# Reading a Nanobody Interface Edit by Edit: Worked Problems on the Protease Prp

The target is Prp, a ribosomal processing cysteine protease from a member of the Spirochaetota; the chain used here may be one domain of it. Enzymes of this family trim a ribosomal protein. The binder is a nanobody of 118 residues, and both chains are numbered sequentially from their first residue. Everything said here about structure or binding comes from computation, and none of it has been measured.

Target sequence: MIKVIFIKKEKCNSTYAYNFIEISGHASYNSNISLPCAAISFLIQSVSGFLKLHNIEACQDDGDTCSFNLDKLKQFDPDLVDYFVFSLKLIARDFPDDINIIY

Starting binder sequence: QVQLVETGGGLVQAGGSLRLSCATSGFTSDVYWMGWYRQAPGKERELVASISSNGKIGYADSVKGRFTISRDNAKNTISLEMNSLKPDDTAVYYCNIDDIRKVNGQNWGQGTQVTVSS

Predicted starting complex, target first:
Amino acid sequence: MIKVIFIKKEKCNSTYAYNFIEISGHASYNSNISLPCAAISFLIQSVSGFLKLHNIEACQDDGDTCSFNLDKLKQFDPDLVDYFVFSLKLIARDFPDDINIIY
Amino acid sequence: QVQLVETGGGLVQAGGSLRLSCATSGFTSDVYWMGWYRQAPGKERELVASISSNGKIGYADSVKGRFTISRDNAKNTISLEMNSLKPDDTAVYYCNIDDIRKVNGQNWGQGTQVTVSS
């Protein structure tokens, strides 16, 4: 089970529902890699790599959990926030037994 | 304006059944996620069951085989059939619809109390 947790980590005005995304866990697979794991991993790596190319420190990976700071992403590029969130939810829509969206 | 109204909650004995219903209005997106979440006192909110705009369905492990989510597009409702209820299922149940094209696309109902007594 992959968990995608949308978290509000600061007291902010009521216009924001969350400002961090934490992605952790693993999908069940009986071989090397599953489709939902590959899709999530590609999205994480592509976004984090693009941020590193621009020297933006908005994601952290401790080996178990990858955390994205949406406030920092928004300061860099608000369209990237829209793309990232939309892409996560779109993948989760297609793999509801493997990816759990938590608010 | 999007409105979600939950009905069907109540008190039931362990082993009993309940059917929750969520009436939706004012929602116009064709790319969405709908679900039932629950929250017990002192616990985090958890996803119980979901159905997406393309018809794919997911369940929490704790309710698989006991709960069934369904959608009636003609009546703009989603339902949660809850069978073999346990005291651990006691919580406030929330209906949610999320326009996944928006970062803040979530819409929540006010919740309905489900209480399962032994």

In the starting model, the nanobody sits on a patch formed by target helix residues (F86, K89, L90, R93, D94), the end strand (N100 to I102), and nearby loops. CDR1 contributes W33, which lies against A92 and R93 of the target. CDR2 covers the end of the helix: binder S52 and N54 meet R93, N54 also hydrogen-bonds to D94, and K56 reaches D94 and P96. CDR3 runs along the helix. Its D98 forms a salt bridge with target K89, I100 rests on F86, K89 and L90, and V103 sits among Y18, V81, D82 and V85. From the framework, Y37 and W108 contact target Y103.

Each problem changes one or two binder residues in the parent sequence, meaning the best-ranked design so far. An edit is kept only if the new design ranks higher. Try to guess each answer before reading on.

## 1. K56->R

K56 is in CDR2. What happens when this lysine becomes arginine?

Prediction: The mutant ranks level with the parent sequence, so K56 stays. In the parent, K56 hydrogen-bonds to the backbone of target D94 and lies against D94 and P96. R56 does all of this too. Both side chains are long and positively charged, which probably explains why acidic D94 accepts either.

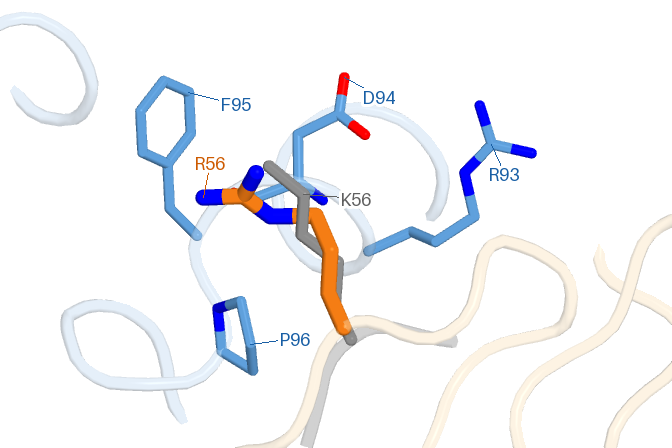
K56->R in close-up, with the old side chain in gray, the new one in orange, and target residues R93, D94, F95 and P96 in blue. Dashes in these pictures mark polar contacts in a single prediction; the text goes by what most predictions agree on, which may be fewer bonds.

## 2. G58->S

G58, also in CDR2, has no side chain. What does a serine do here?

Prediction: The edit is predicted to stabilize the complex, and S58 joins the parent sequence. G58 only grazes target P96 and D97. S58 rests on P96, hydrogen-bonds to its backbone, and makes another hydrogen bond to D97. Nearby, S53 gains a hydrogen bond to R93, while V103 gives up its contacts with Y18. The likely reason for the gain is that a small polar group finds polar partners where glycine offered none.

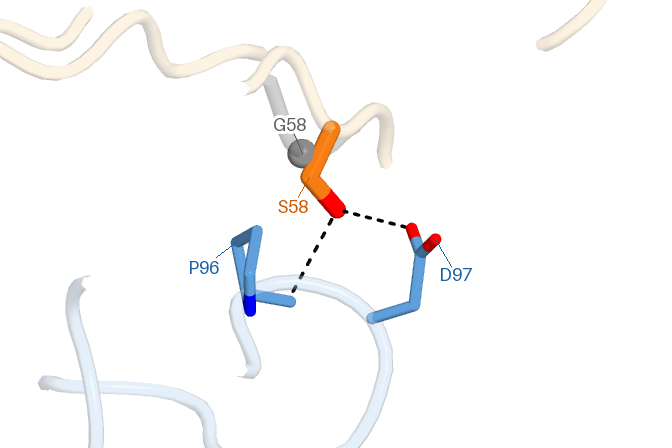
G58->S in close-up, with target residues P96 and D97.

## 3. I57->V

I57 neighbors the new serine in CDR2. Can it be trimmed to valine?

Prediction: The mutant scores below the parent sequence, and I57 stays. The contacts at this position hardly differ: isoleucine and valine each make only slight contact with target P96 and D97. Farther off, N104 loses a hydrogen bond to the backbone of T15 but now touches A17, and the backbone of V103 gains a hydrogen bond to K89. These mixed shifts do not explain the loss. Valine is smaller, but whether that matters here is unclear.

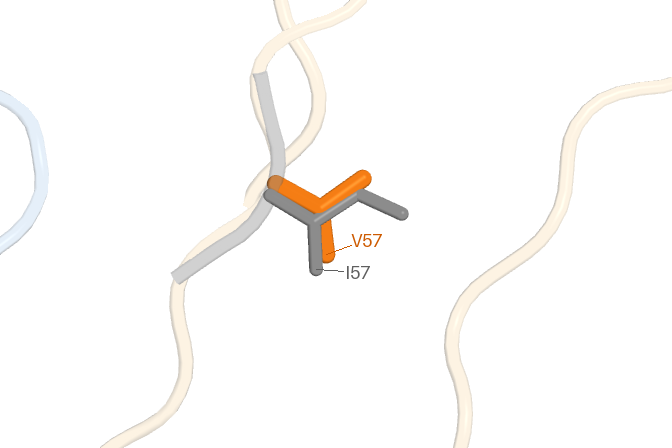
I57->V in close-up; no target residue is close enough to be drawn.

## 4. Y32->H

Y32 lies in CDR1, at the edge of the interface. What if it becomes histidine?

Prediction: Predicted binding is weaker, so the parent sequence keeps Y32. The tyrosine has only a light contact with target R93, and the histidine has no steady contact at all. The larger changes are in CDR3, where D98 loses its hydrogen bond to Y103 and its packing against K89, and I100 moves off L90. N104 picks up contacts with A17 and Y18, evidently not enough to compensate. Histidine is the smaller side chain, which may cost some support, but the link to CDR3 is only a guess.

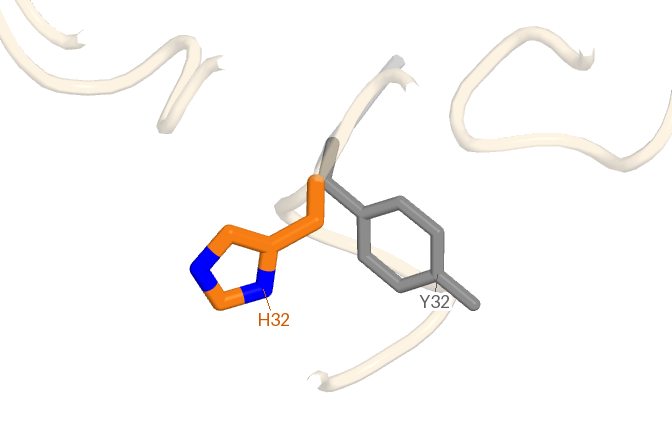
Y32->H in close-up; no target residue is close enough to be drawn.

## 5. S58->I

Position 58 now holds serine. Would a bulky, greasy isoleucine do as well?

Prediction: This mutant ranks far lower than the parent sequence, and S58 remains. S58 had two hydrogen bonds, one to the backbone of target P96 and one to D97, besides its contact with P96. For I58 the modelling gives no placement reliable enough to read contacts from. An isoleucine side chain cannot hydrogen-bond, so losing that polar pairing is a plausible cause, with its extra bulk perhaps adding to the harm.

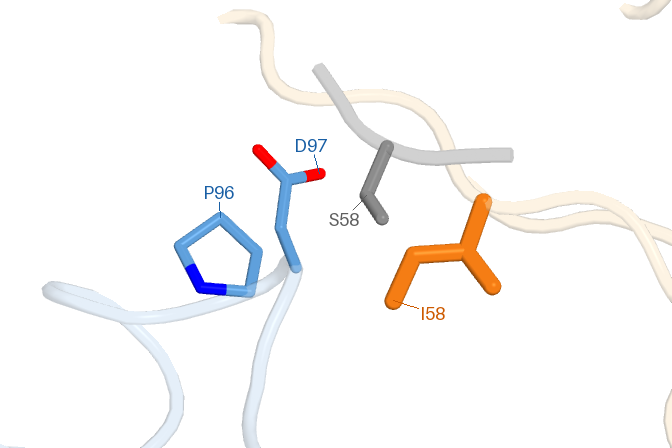
S58->I in close-up, with target residues P96 and D97.

## 6. N54->R + I57->V

Two CDR2 edits arrive together. N54 becomes arginine and I57 becomes valine. How does the pair fare?

Prediction: The pair is predicted to destabilize the complex strongly, and neither edit is kept. In the parent sequence N54 touches target R93 and hydrogen-bonds to D94, while I57 makes only slight contact with P96 and D97. The double mutant has no trustworthy pose, so its new contacts are unknown. I57->V alone already ranks lower, but by less. The extra loss therefore points to N54->R or to the combination; an arginine placed near R93 could well suffer from like charges.

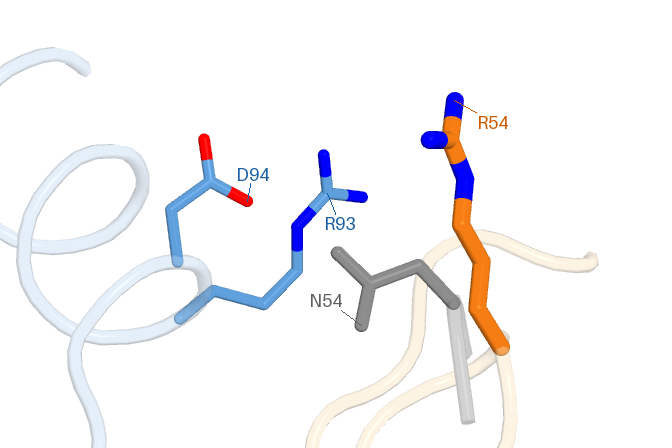
N54->R in close-up, the variant laid onto the earlier design's pose, with target residues R93 and D94.

## 7. Q106->L

Q106 sits near the end of CDR3. What follows when this polar side chain is swapped for leucine?

Prediction: The mutant ranks lower than the parent sequence, which keeps Q106. The glutamine lies against two target tyrosines, Y18 and Y103; the leucine keeps only Y103. Elsewhere, Y37 loses its hydrogen bond to the backbone of I101, and the backbone of K102 loses one to K89. Leucine is similar in size but not polar, so it may suit this tyrosine-lined spot less well.

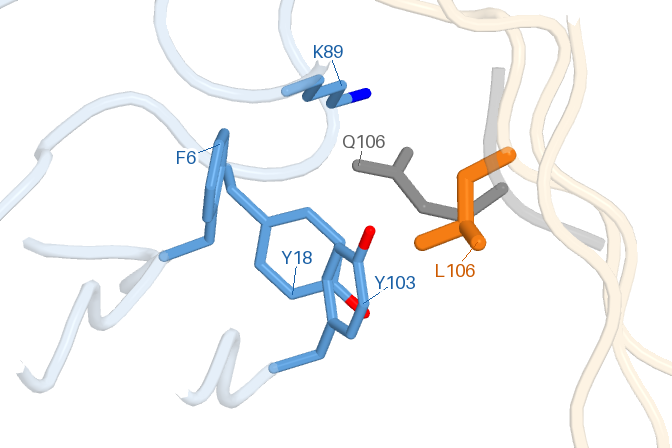
Q106->L in close-up, with target residues F6, Y18, K89 and Y103.

## 8. V103->I

V103 is a CDR3 residue buried against the target. Is there room for the slightly larger isoleucine?

Prediction: Predicted binding is far weaker, and V103 stays in the parent sequence. The valine nestles among target residues Y16, V81, D82 and V85. With isoleucine, the model no longer settles on a dependable pose, so there are no new contacts to compare. The chemistry is almost the same and only the size grows, which suggests that the pocket is already full.

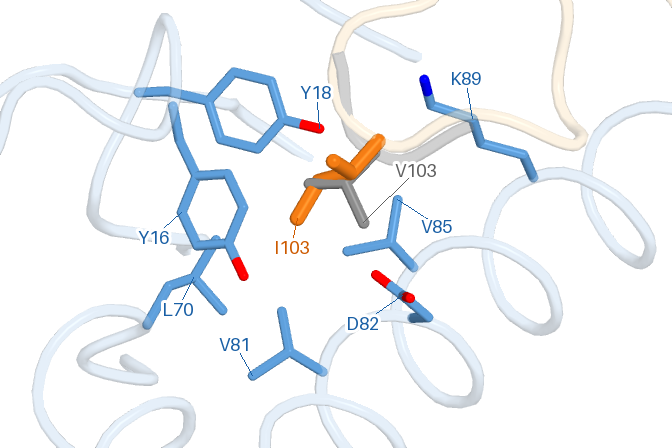
V103->I in close-up, with target residues Y16, Y18, L70, V81, D82, V85 and K89.

## 9. V103->T

Threonine is close to valine in size but carries a hydroxyl group. Does it fit at position 103?

Prediction: The edit is predicted to destabilize the complex, so V103 is retained. T103 still touches target Y16 and V85, and it gains a hydrogen bond to D82 and a backbone one to Y18. In exchange, it gives up packing against V81 and D82. R101 also leaves F86, and the backbone of K102 loses its hydrogen bond to K89, although W33 now reaches P96. The probable lesson is that a polar group is a poor trade beside two valines, even when it finds a partner.

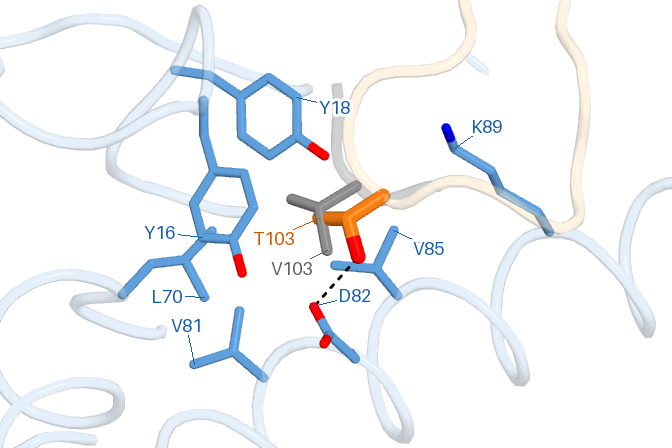
V103->T in close-up, with target residues Y16, Y18, L70, V81, D82, V85 and K89.

## 10. D98->F

D98 opens the contact surface of CDR3. What if this acid becomes a large aromatic?

Prediction: The mutant scores far below the parent sequence, and D98 remains. The aspartate forms a salt bridge with target K89, lies against it, and hydrogen-bonds to Y103. F98 yields no pose that can be relied on. Phenylalanine has no charge to offer K89, and the loss of that pairing is the simplest explanation.

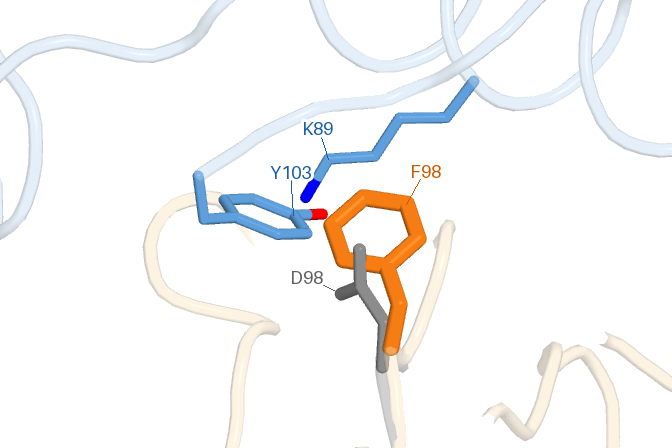
D98->F in close-up, the variant laid onto the earlier design's pose, with target residues K89 and Y103.

## 11. S53->D + N104->D

Two acids go in at once, D53 in CDR2 and D104 in CDR3. What do they do to the complex?

Prediction: The double mutant ranks higher, and both edits enter the parent sequence. S53 had a hydrogen bond to target R93; D53 makes a salt bridge with it. N104 touched Y16 and hydrogen-bonded to the backbones of T15 and A17. D104 keeps Y16 and the A17 backbone bond, adds packing on A17, and lets T15 go. The backbone of V103 also gains a hydrogen bond to K89. The new charge pair at R93 is a likely contributor, but the two edits are not tested apart.

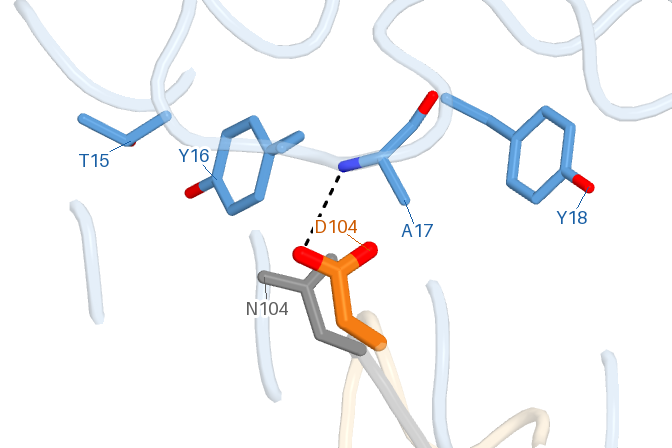
N104->D in close-up, with target residues T15, Y16, A17 and Y18.

## 12. G105->P

G105 lies between D104 and Q106 in CDR3. Can a proline take its place?

Prediction: Predicted binding is weaker than for the parent sequence, and G105 stays. The glycine makes only a slight contact with target K89, whereas P105 rests on Y18 and Y103. Its neighbors pay for this: Q106 leaves Y18, Y37 leaves Y103, and I100 leaves R93. The bulkier proline seems to take up space that other side chains were using.

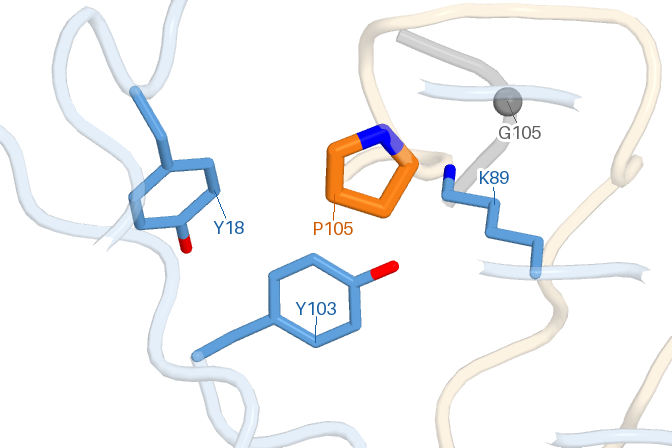
G105->P in close-up, with target residues Y18, K89 and Y103.

## 13. R101->Y

R101 is in CDR3, near target F86. What does a tyrosine do there?

Prediction: The two designs are predicted to bind about equally well, so the parent sequence keeps R101. In this parent model the arginine only skims F86, while Y101 lies firmly against it. I100, however, loses its contact with L90. Two aromatic rings suit each other, and that gain may simply be offset by the loss next door.

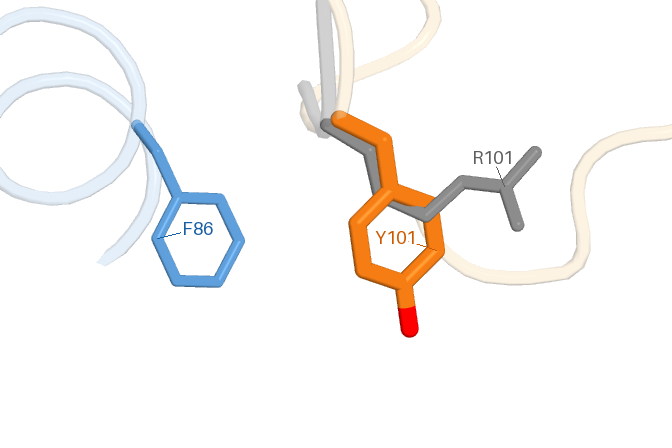
R101->Y in close-up, with target residue F86.

## 14. D98->F

The phenylalanine edit returns, now in a parent sequence that carries D53 and D104. Does the new background change the answer?

Prediction: It does not; the mutant again ranks far lower, and D98 is kept. The aspartate's salt bridge with target K89 and its hydrogen bond to Y103 are present in this background too, and F98 once more lacks a pose worth interpreting. The same inference holds: an uncharged ring cannot replace an acid facing a lysine.

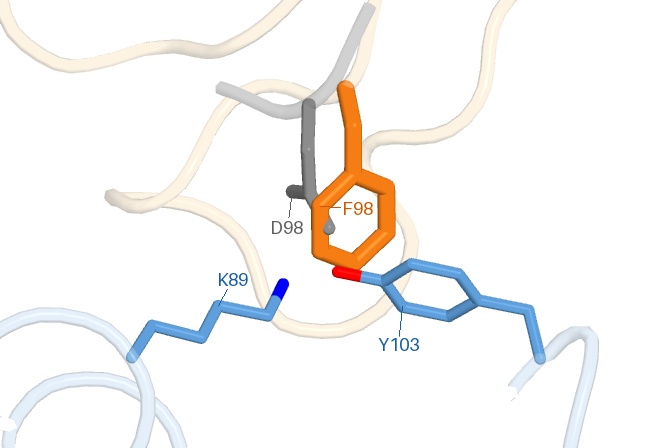
D98->F in close-up, with target residues K89 and Y103.

## 15. W33->L

W33 is a large aromatic in CDR1. What happens when it shrinks to leucine?

Prediction: The mutant scores above the parent sequence, and L33 is carried forward. This is a puzzle, because W33 rests on target I101 in the parent, while L33 has only a faint contact with R93. Counted at this position alone, the interface loses something. The contacts do not explain the improvement, so it is best recorded as a result without a known cause.

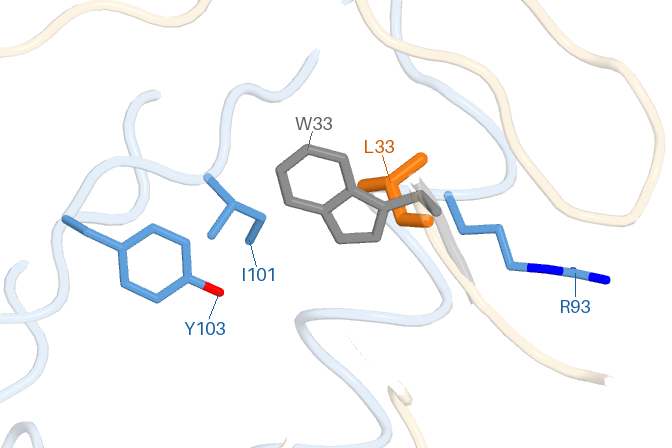
W33->L in close-up, with target residues R93, I101 and Y103.

## 16. K56->R

The lysine-to-arginine swap in CDR2 is tried again in the updated parent sequence. Is the outcome any different?

Prediction: No real difference appears in the ranking, and K56 stays. This time R56 keeps its packing on target D94 and P96 but loses the hydrogen bond to the D94 backbone. The unchanged rank suggests that a long, positive side chain beside D94 supplies most of what this position needs.

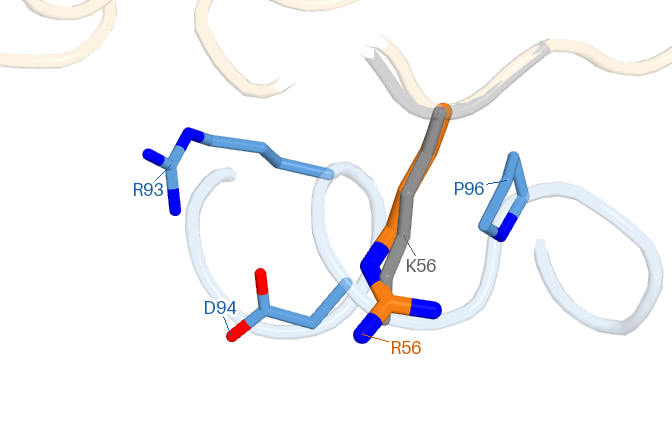
K56->R in close-up, with target residues R93, D94 and P96.

## 17. S58->M + V103->T

One edit puts methionine at position 58 in CDR2, and the other puts threonine at 103 in CDR3. What does the pair do?

Prediction: The pair is predicted to weaken binding by a wide margin, and both edits are dropped. M58 lies against target P96 and N100 but has neither of the hydrogen bonds that S58 makes to the P96 backbone and D97. T103 gains hydrogen bonds to D82 and, through its backbone, to Y18, yet loses packing on V81 and D82. V103->T alone ranks lower in an earlier parent, though less severely. Methionine's lack of polarity may account for the rest, but S58->M is never isolated.

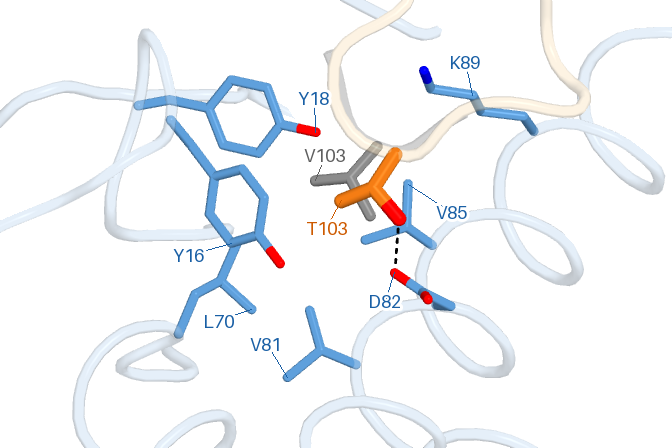
V103->T in close-up, with target residues Y16, Y18, L70, V81, D82, V85 and K89.

## 18. D98->S + R101->N

Two CDR3 residues become smaller, neutral and polar. How does the complex respond?

Prediction: This double mutant ranks far below the parent sequence, which is left unchanged. S98 still hydrogen-bonds to target K89 and Y103, but the salt bridge and packing on K89 are gone. N101 only grazes F86, where R101 had solid contact. I100 also leaves L90, while N54 gains contact with R93. Losing the negative charge opposite K89 is a likely factor, though this pair alone cannot divide the blame.

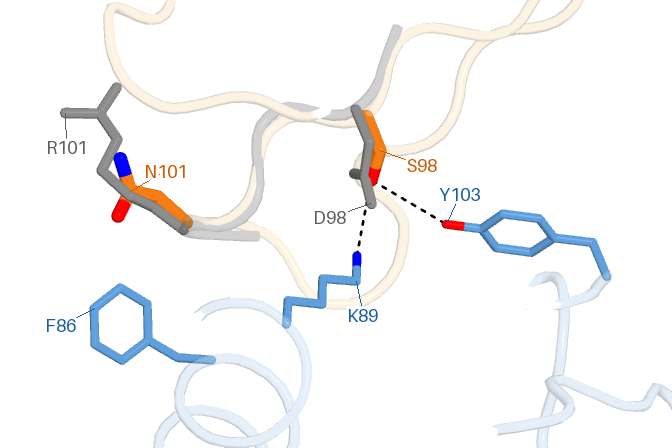
D98->S + R101->N in close-up, with target residues F86, K89 and Y103.

## 19. R101->N

Here the asparagine at position 101 stands alone, with D98 intact. What is its own effect?

Prediction: The mutant ranks lower, and R101 stays. The only listed change is that the side chain's packing on target F86 fades to a light touch, plausibly because asparagine is too short to cover the ring. The drop is smaller than for the pair with D98->S, so the rest of that loss belongs to D98->S or to the two acting together.

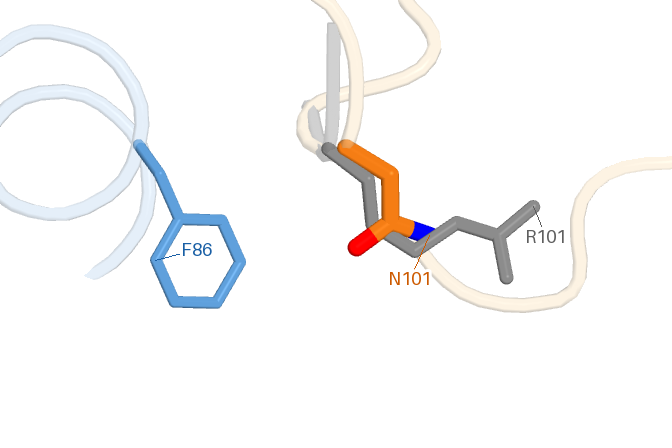
R101->N in close-up, with target residue F86.

## The resulting design

The best design is the parent sequence that came out of W33->L. It differs from the start by G58->S, S53->D, N104->D and W33->L, and is predicted to bind far more strongly. Confidence in its modelled interface is only moderate.

Final binder sequence: QVQLVETGGGLVQAGGSLRLSCATSGFTSDVYLMGWYRQAPGKERELVASISDNGKISYADSVKGRFTISRDNAKNTISLEMNSLKPDDTAVYYCNIDDIRKVDGQNWGQGTQVTVSS

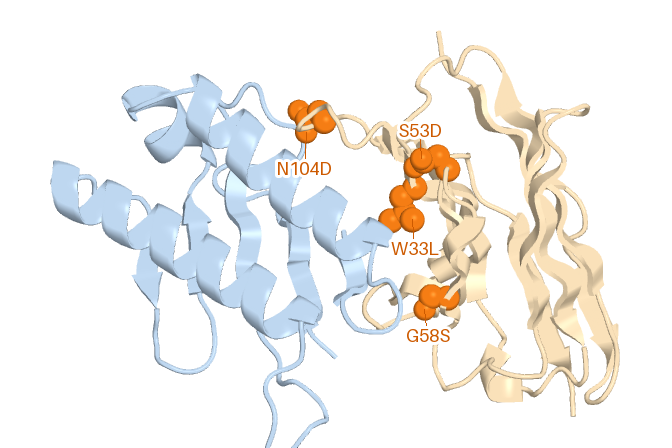
The whole final complex, with the target in pale blue, the binder in pale orange, and the side chains that differ from the start as orange spheres.

## What this target wants from a binder

The predictions favor matching charge along the target's helix. K89 calls for an acid at binder position 98: phenylalanine ranks far lower there twice, and serine does so in a pair. R93 appears to welcome an acid at position 53, though D53 was tested only together with D104. Near D94, position 56 accepts either lysine or arginine. Arginine at position 54, close to R93, looks risky, but it was seen only alongside I57->V.

Around P96 and D97, a small polar side chain is preferred. Serine at position 58 outranks glycine and far outranks isoleucine; methionine also did badly, though in a pair. The pocket formed by Y16, V81, D82 and V85 favors valine at position 103, since isoleucine is probably too large and threonine too polar. At F86, position 101 seems to need reach, which arginine and tyrosine both have and asparagine lacks.

The supporting positions also count. The predictions favor G105 over proline, Q106 over leucine, and Y32 over histidine. They favor I57 over valine and L33 over tryptophan too, but the contacts explain neither preference. The main things to avoid are removing the charge opposite K89, overfilling the valine pocket, and placing greasy bulk beside P96 and D97.